# Side-chain swaps in a nanobody against an Eikenella DUF2188 protein

The target is a DUF2188 domain-containing protein from Eikenella: MKTIYLAQAFAFEVKKGKATKKLLNEQPIQYASADQAISRARRMAETKAGAIAIAQQYDEATGEAGDYEVLWQGGTLPQGLVED

The starting nanobody, numbered sequentially along its chain, is: EVQLVESGGGVVQPGGSLRLSCAASGFTISRAAVYWYRQAAGIERELIASISRKGRIKYVDSVKGRFTISRDNSENTMYLQMNSLRAEDTGLYYCAAFFIGRRGGILGLYYYWGQGTLVTVSS

Co-folded model of the target and the binder:
Amino acid sequence: MKTIYLAQAFAFEVKKGKATKKLLNEQPIQYASADQAISRARRMAETKAGAIAIAQQYDEATGEAGDYEVLWQGGTLPQGLVED
Amino acid sequence: EVQLVESGGGVVQPGGSLRLSCAASGFTISRAAVYWYRQAAGIERELIASISRKGRIKYVDSVKGRFTISRDNSENTMYLQMNSLRAEDTGLYYCAAFFIGRRGGILGLYYYWGQGTLVTVSS
């Protein structure tokens, strides 16, 4: 298991020029450090519906993802993403 | 390919029951947060029931005591048992899921919706 750092944004769906409340996935980006992921997520949140930075436990050999820790969050995120 | 497929919708009398199913493929439902939403005509889509990744179950007040969300990890399927149905429960019911996984080799947090199943409660 190793820790990888991700930043990921979410955008509101736009239909016929009008935003809906449906959130769409955006492609996550992996970073070398927690600080880089946090900085990127903060920038994403300036223009997107929401963004999150996480520290994700990951097994390179099996491709299994473990638990994750929220490093930063802002804006509107899917329900259940951030919980204790 | 990730898919969520709802089924079990139909026409039912007030006071009746229906069980909605949401079959998941492309990810493991036991590791996801899972949701039921509904949308009536002229009203915005409403979250009505959820199971968090840690297993915490929540309902909105309008369905509490009447609806039960559950999942069957062996069938990779979640359910919504709807009892004591009322005319105001008529609408399109969507399942949704949120999970950590890979898409195109990229690890991330993914949120998917089904296409919906129609429930009509009429006398």

All structures and binding effects here are computed predictions, and none is measured by experiment.

## 1. R102A/Y111T

Binder Arg102 hydrogen-bonds to target Tyr58 and lies against it, while binder Tyr111 touches target Pro78 and bonds through its backbone to Asn25. With R102A/Y111T in place, the binder appears to underperform the parent sequence, the best design so far. No reliable binding position emerges. Both swaps shorten contacting side chains, but their effects cannot be separated.

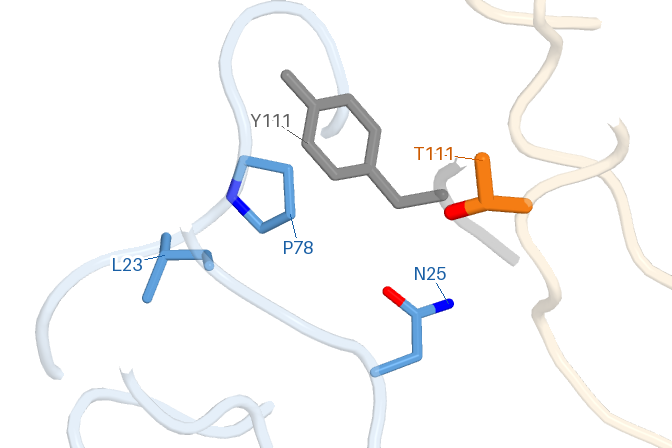
Y111T near Leu23, Asn25 and Pro78, with the old side chain gray, the new one orange and the target's residues blue. The close-ups each come from a single predicted structure, whose polar contacts are dashed; the text goes by what most predictions agree on, which may be fewer bonds.

## 2. S52D/K54R/L109D

Binder Ser52 grazes target Glu83, and Lys54 rests on target Asp84. Binder Leu109 meets target Ile54 and Tyr68, its backbone bonding to Gln8. Due to S52D/K54R/L109D, the predicted interaction is undermined. The new contacts are uncertain, but a charged aspartate probably suits the leucine's hydrophobic site poorly.

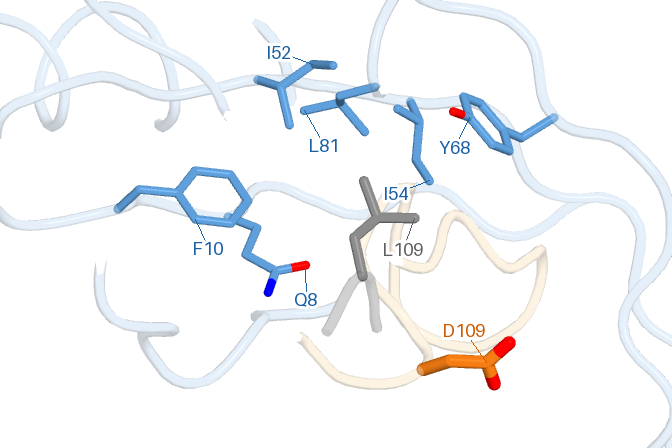
L109D, overlaid on the parent's pose, near target Gln8, Ile54 and Tyr68.

## 3. K54N/Y110T

These swaps replace Lys54, beside target Asp84, and Tyr110, which covers target Asn25 and Pro28. Set against the parent sequence, the variant is predicted to bind more weakly. It cannot be placed reliably, perhaps because threonine lacks the broad ring that packs well against proline.

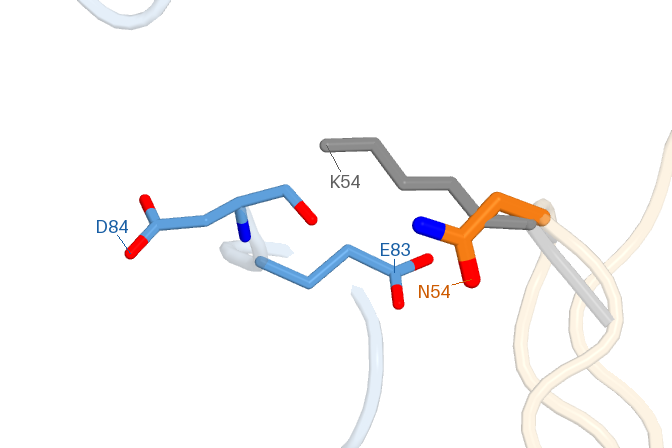
K54N, overlaid on the parent's pose, near target Glu83 and Asp84.

## 4. V34M/F98L/I106E

Binder Val34 has no stable contact, Phe98 touches target Phe10, Pro78 and Leu81, and Ile106 meets target Gln27 and Pro28. Should the binder carry V34M/F98L/I106E, its affinity is expected to hold about steady, so the parent sequence stays.

Leu98 keeps only target Leu81, and Glu106 only target Gln27. Binder Tyr35 moves its hydrogen bond from the backbone of target Gln79 to that of Gly80. An aromatic ring at position 98 seems dispensable.

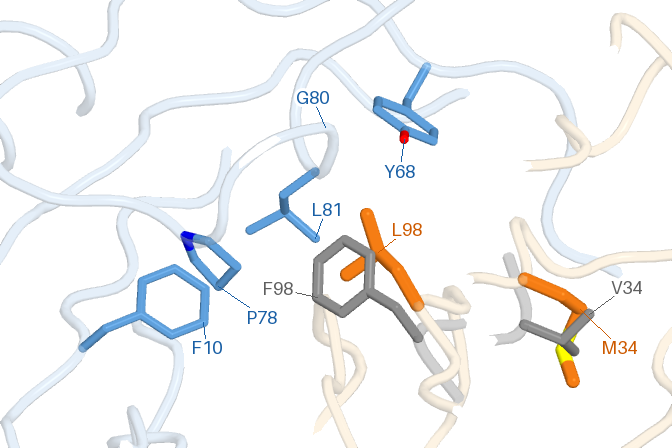
F98L and V34M, shown with target Phe10, Pro78 and Leu81.

## 5. I100Y/L109D

Binder Ile100 lies against target Gln56 and Tyr68, and Leu109 against target Ile54 and Tyr68. I100Y/L109D is likely a setback. No dependable complex is modelled. Aspartate at 109 again accompanies a loss, suggesting a need for a nonpolar group there, although the bulky Tyr100 may contribute.

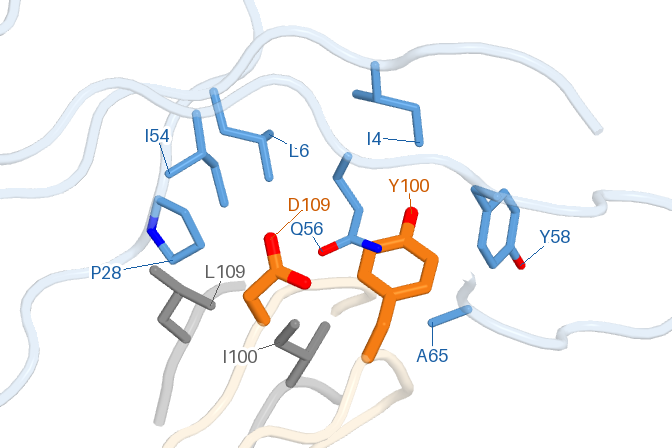
L109D and I100Y, shown with target Ile54, Gln56 and Tyr58.

## 6. F98N/Y110S

Binder Phe98 sits among target Phe10, Pro78 and Leu81, while Tyr110 covers target Asn25 and Pro28. With F98N/Y110S in place, the binder is predicted to fall short of the parent sequence. Its placement is unresolved. Small polar groups presumably leave these largely hydrophobic surfaces poorly covered.

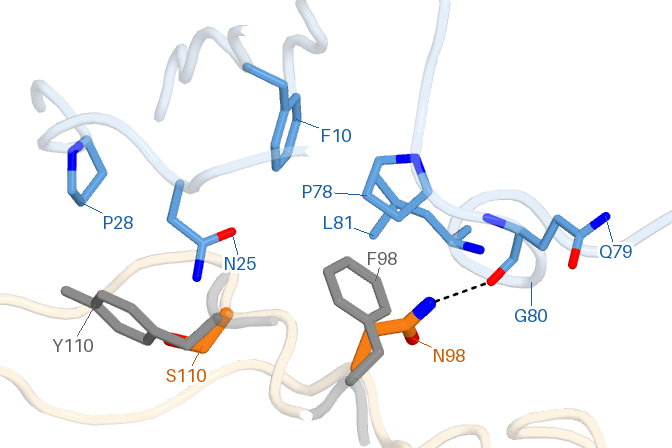
F98N and Y110S, shown with target Phe10, Pro28, Pro78 and Leu81.

## 7. K54H/G108F/Y111S

Binder Lys54 touches target Asp84, Gly108 skims target Leu6, Gln8 and Pro28, and Tyr111 meets target Asn25 and Pro78. Due to K54H/G108F/Y111S, the modelled interaction is weakened. No clear arrangement results. Phenylalanine may not fit where glycine passes so near the target, though the other swaps could also matter.

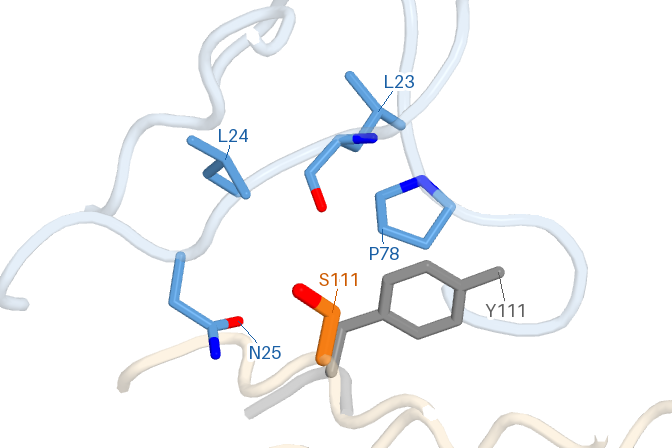
Y111S, overlaid on the parent's pose, near target Asn25 and Pro78.

## 8. F98W/G108L

Both swaps add bulk: at Phe98, against target Phe10, Pro78 and Leu81, and at Gly108, near target Leu6, Gln8 and Pro28. Compared with the parent sequence, the variant binds less tightly in the prediction. Its contacts cannot be assigned, but crowding at either site is plausible.

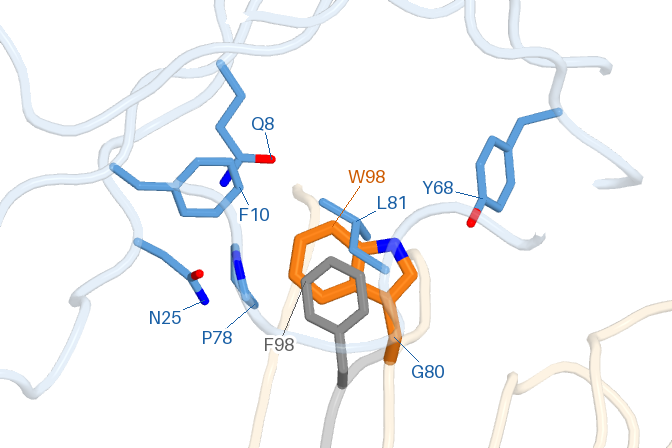
F98W, shown with target Phe10, Pro78 and Leu81.

## 9. R103G/Y110S

Binder Arg103 has no lasting contact, whereas Tyr110 rests on target Asn25 and Pro28. Should the binder carry R103G/Y110S, its computed affinity will fall. No trustworthy pose is found. Every variant lacking Tyr110 has fared worse, which points to its ring, although glycine at 103 could also loosen the loop.

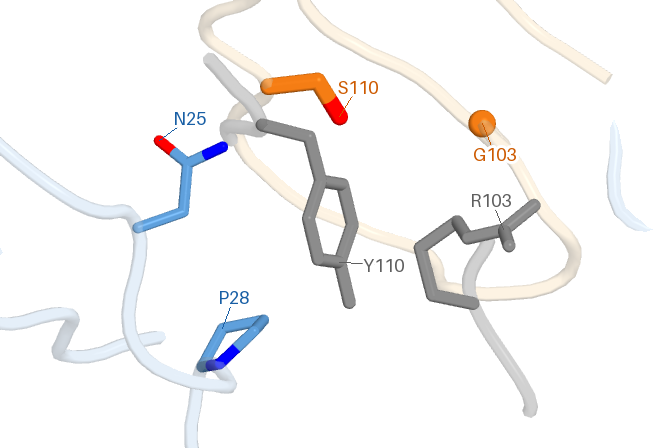
Y110S and R103G, shown with target Asn25 and Pro28.

## 10. Y35Q/K54H/L107Y

Binder Tyr35 touches target Gln79 and bonds to its backbone, Lys54 meets target Asp84, and Leu107 lies on target Ile4 and Tyr58. Y35Q/K54H/L107Y is likely a wash, and the starting design remains the parent sequence.

Gln35 keeps the hydrogen bond, and Tyr107 additionally reaches target Ala65 and the backbone of Gly63. Losses elsewhere, including the bond from binder Arg102 to target Tyr58, may cancel these gains.

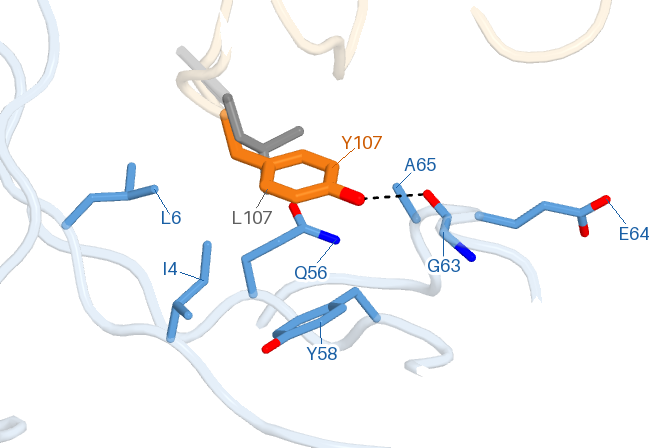
L107Y, shown with target Ile4, Tyr58, Gly63 and Ala65.

## 11. K54R/F98L/I100T

Binder Lys54 touches target Asp84, Phe98 meets target Phe10, Pro78 and Leu81, and Ile100 lies on target Gln56 and Tyr68. With K54R/F98L/I100T in place, the binder is predicted to outbind the parent sequence by a wide margin. All three swaps carry forward.

Thr100 hydrogen-bonds to target Gln56 while touching it and Ala65. Leu98 retains target Pro78 and Leu81, and Arg54 only brushes target Glu83. Binder Ala33, Ser50 and Ser52 gain contacts along target Gln79 and Gly80. A hydroxyl suits glutamine's amide, and the smaller leucine may let this target loop approach, but no swap is tested alone.

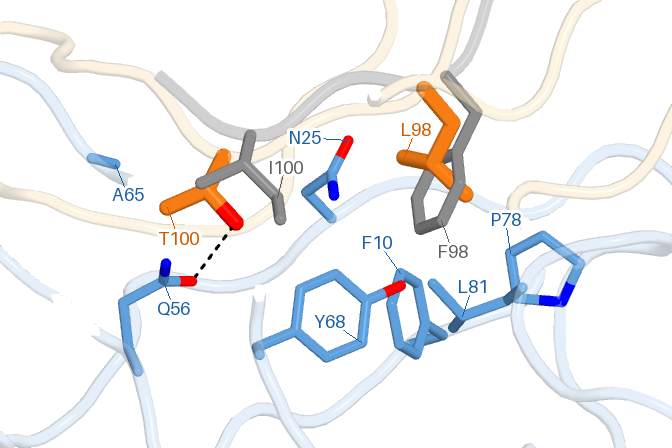
I100T and F98L, shown with target Gln56, Ala65, Pro78 and Leu81.

## 12. R54K/L107M

In the new parent sequence, Arg54 grazes target Glu83 and Leu107 touches target Ile4. Due to R54K/L107M, the predicted interaction is reinforced, and both swaps are kept.

Met107 spreads across target Ile4, Gln56, Tyr58 and Ala65, perhaps because its flexible, unbranched chain follows the surface. The restored Lys54 lies against target Glu83 and bonds to it through the binder backbone, so either swap may help.

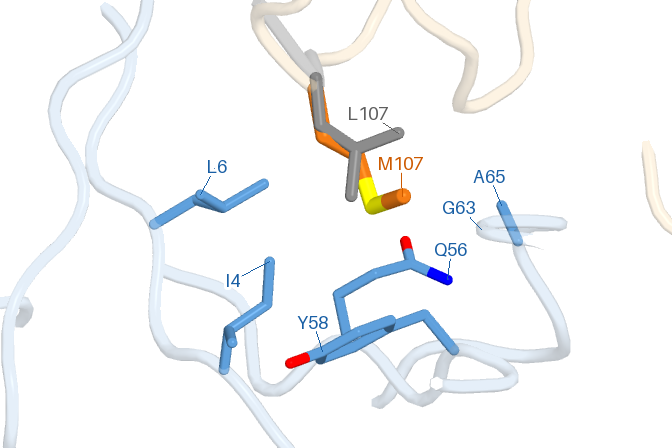
L107M, shown with target Ile4, Gln56, Tyr58 and Ala65.

## 13. A33V/I57T/K58D

Binder Ala33 touches target Gly80, Lys58 leans on target Gln79, and binder Ile57 has no regular partner. Versus the parent sequence, the A33V/I57T/K58D variant is predicted to bind tighter, and it becomes the new parent.

Asp58 adds a hydrogen bond to target Gln79, whose amide suits a carboxylate, although binder Ser50 loses its own. Val33 may cover target Gly80 more fully, while Thr57 makes no consistent contact. The individual contributions remain unknown.

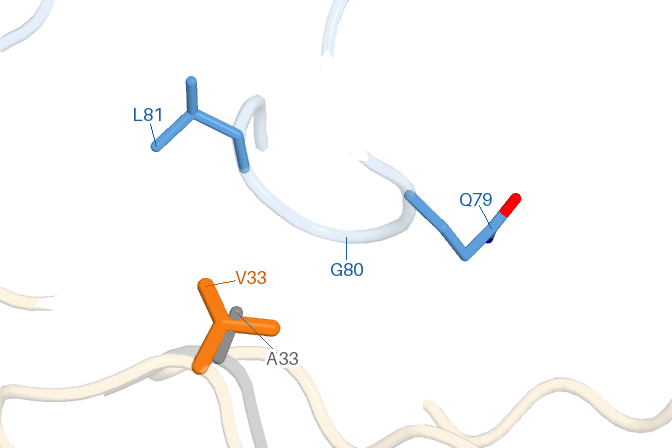
A33V, shown with target Gln79, Gly80 and Leu81.

## 14. R56I/L98F

Binder Arg56 forms a salt bridge with target Asp84, and Leu98 touches target Pro78. Should the binder carry R56I/L98F, its affinity is expected to drop, so neither swap is kept.

Phe98 regains target Phe10 and Leu81, but Ile56 has no stable partner. The lost bridge may matter, even though binder Arg53 and Lys54 form new ones, or the ring may fit less comfortably. Extra contacts do not guarantee a better design.

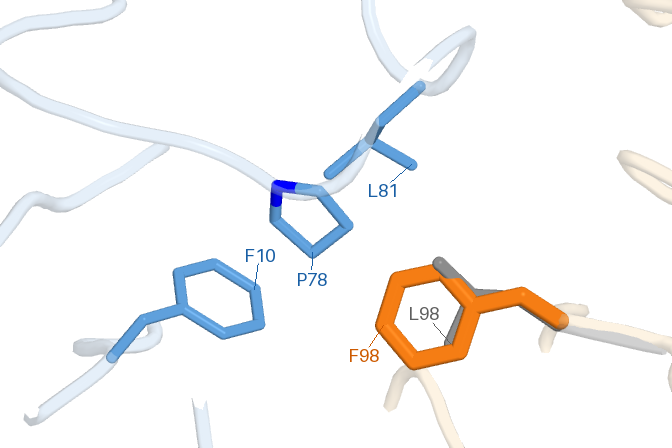
L98F, shown with target Phe10, Pro78 and Leu81.

## 15. Y35P/R53I

Binder Tyr35 rests on target Gln79 and bonds to its backbone. Binder Arg53 forms a salt bridge with target Asp67 and hydrogen-bonds to Tyr68 and Glu83. Y35P/R53I is likely a major setback, and the parent sequence stands.

Neither new residue holds a target contact, and binder Asp58 loses its bond to Gln79. These nonpolar side chains cannot hydrogen-bond, which probably contributes, and proline may also distort the binder's strand.

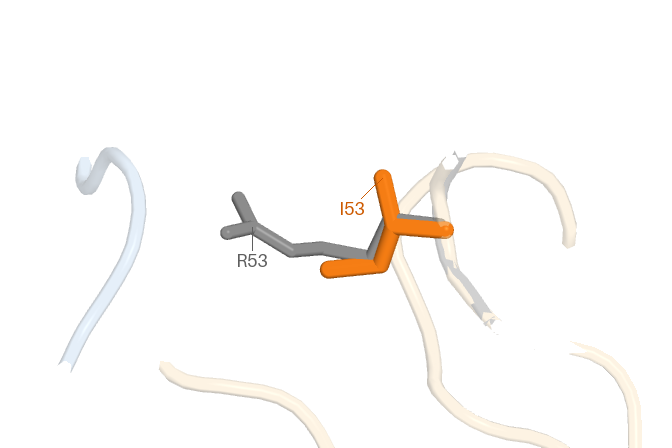
R53I, with the parent overlaid on the new pose and no target residue near enough to draw.

## 16. F99L/Y111T

Binder Phe99 has no persistent contact, and Tyr111 touches target Pro78. With F99L/Y111T in place, the modelled binder appears to outbind the parent sequence, and both swaps are kept.

Thr111 trades the proline contact for a hydrogen bond to target Asn25, while any effect of Leu99, still without a partner, is probably indirect. Y111T also appears in variant 1, so that loss may reflect R102A or the different surrounding sequence.

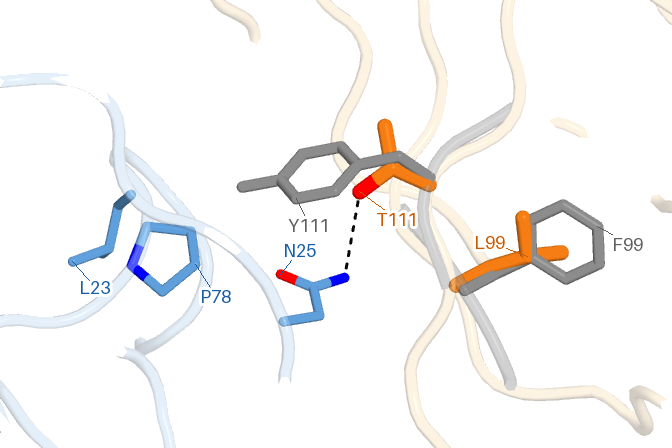
Y111T and F99L, shown with target Leu23, Asn25 and Pro78.

## What this target wants from a binder

The best design is variant 16, predicted to be far better than the start. It carries A33V/I57T/K58D/F98L/F99L/I100T/L107M/Y111T.

Its sequence is: EVQLVESGGGVVQPGGSLRLSCAASGFTISRAVVYWYRQAAGIERELIASISRKGRTDYVDSVKGRFTISRDNSENTMYLQMNSLRAEDTGLYYCAALLTGRRGGIMGLYTYWGQGTLVTVSS

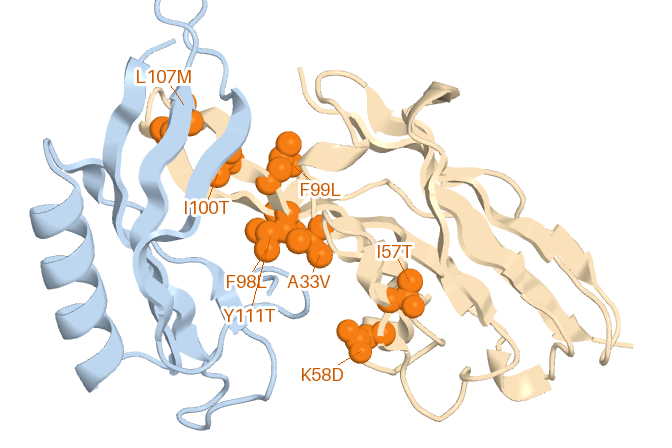
The final complex, with the target pale blue, the binder pale orange and side chains that differ from the start as orange spheres.

Because the swaps come in groups, preferences at single positions are inferences. In the binder's long CDR3 loop, the predictions favor moderately sized hydrophobic side chains: Leu98 on target Pro78 and Leu81, Met107 on target Gln56 and Ala65, and Leu109 on target Ile54 and Leu81. They also favor keeping the Tyr110 ring against target Pro28, with threonines at 100 and 111 to hydrogen-bond to target Gln56 and Asn25.

Along the target loop from Gln79 to Glu83, the favored partners are mostly hydrogen-bonding ones. Binder Tyr35 and Ser50 engage Gln79, and binder Ser52 and the backbone at 53 and 54 engage Glu83. Binder Val33 covers target Gly80, while Arg53 also holds target Tyr68.

The predictions argue against aspartate at 109, bulk at 108, small polar residues at 110, asparagine or tryptophan at 98, and removing the polar groups at 35 and 53 together.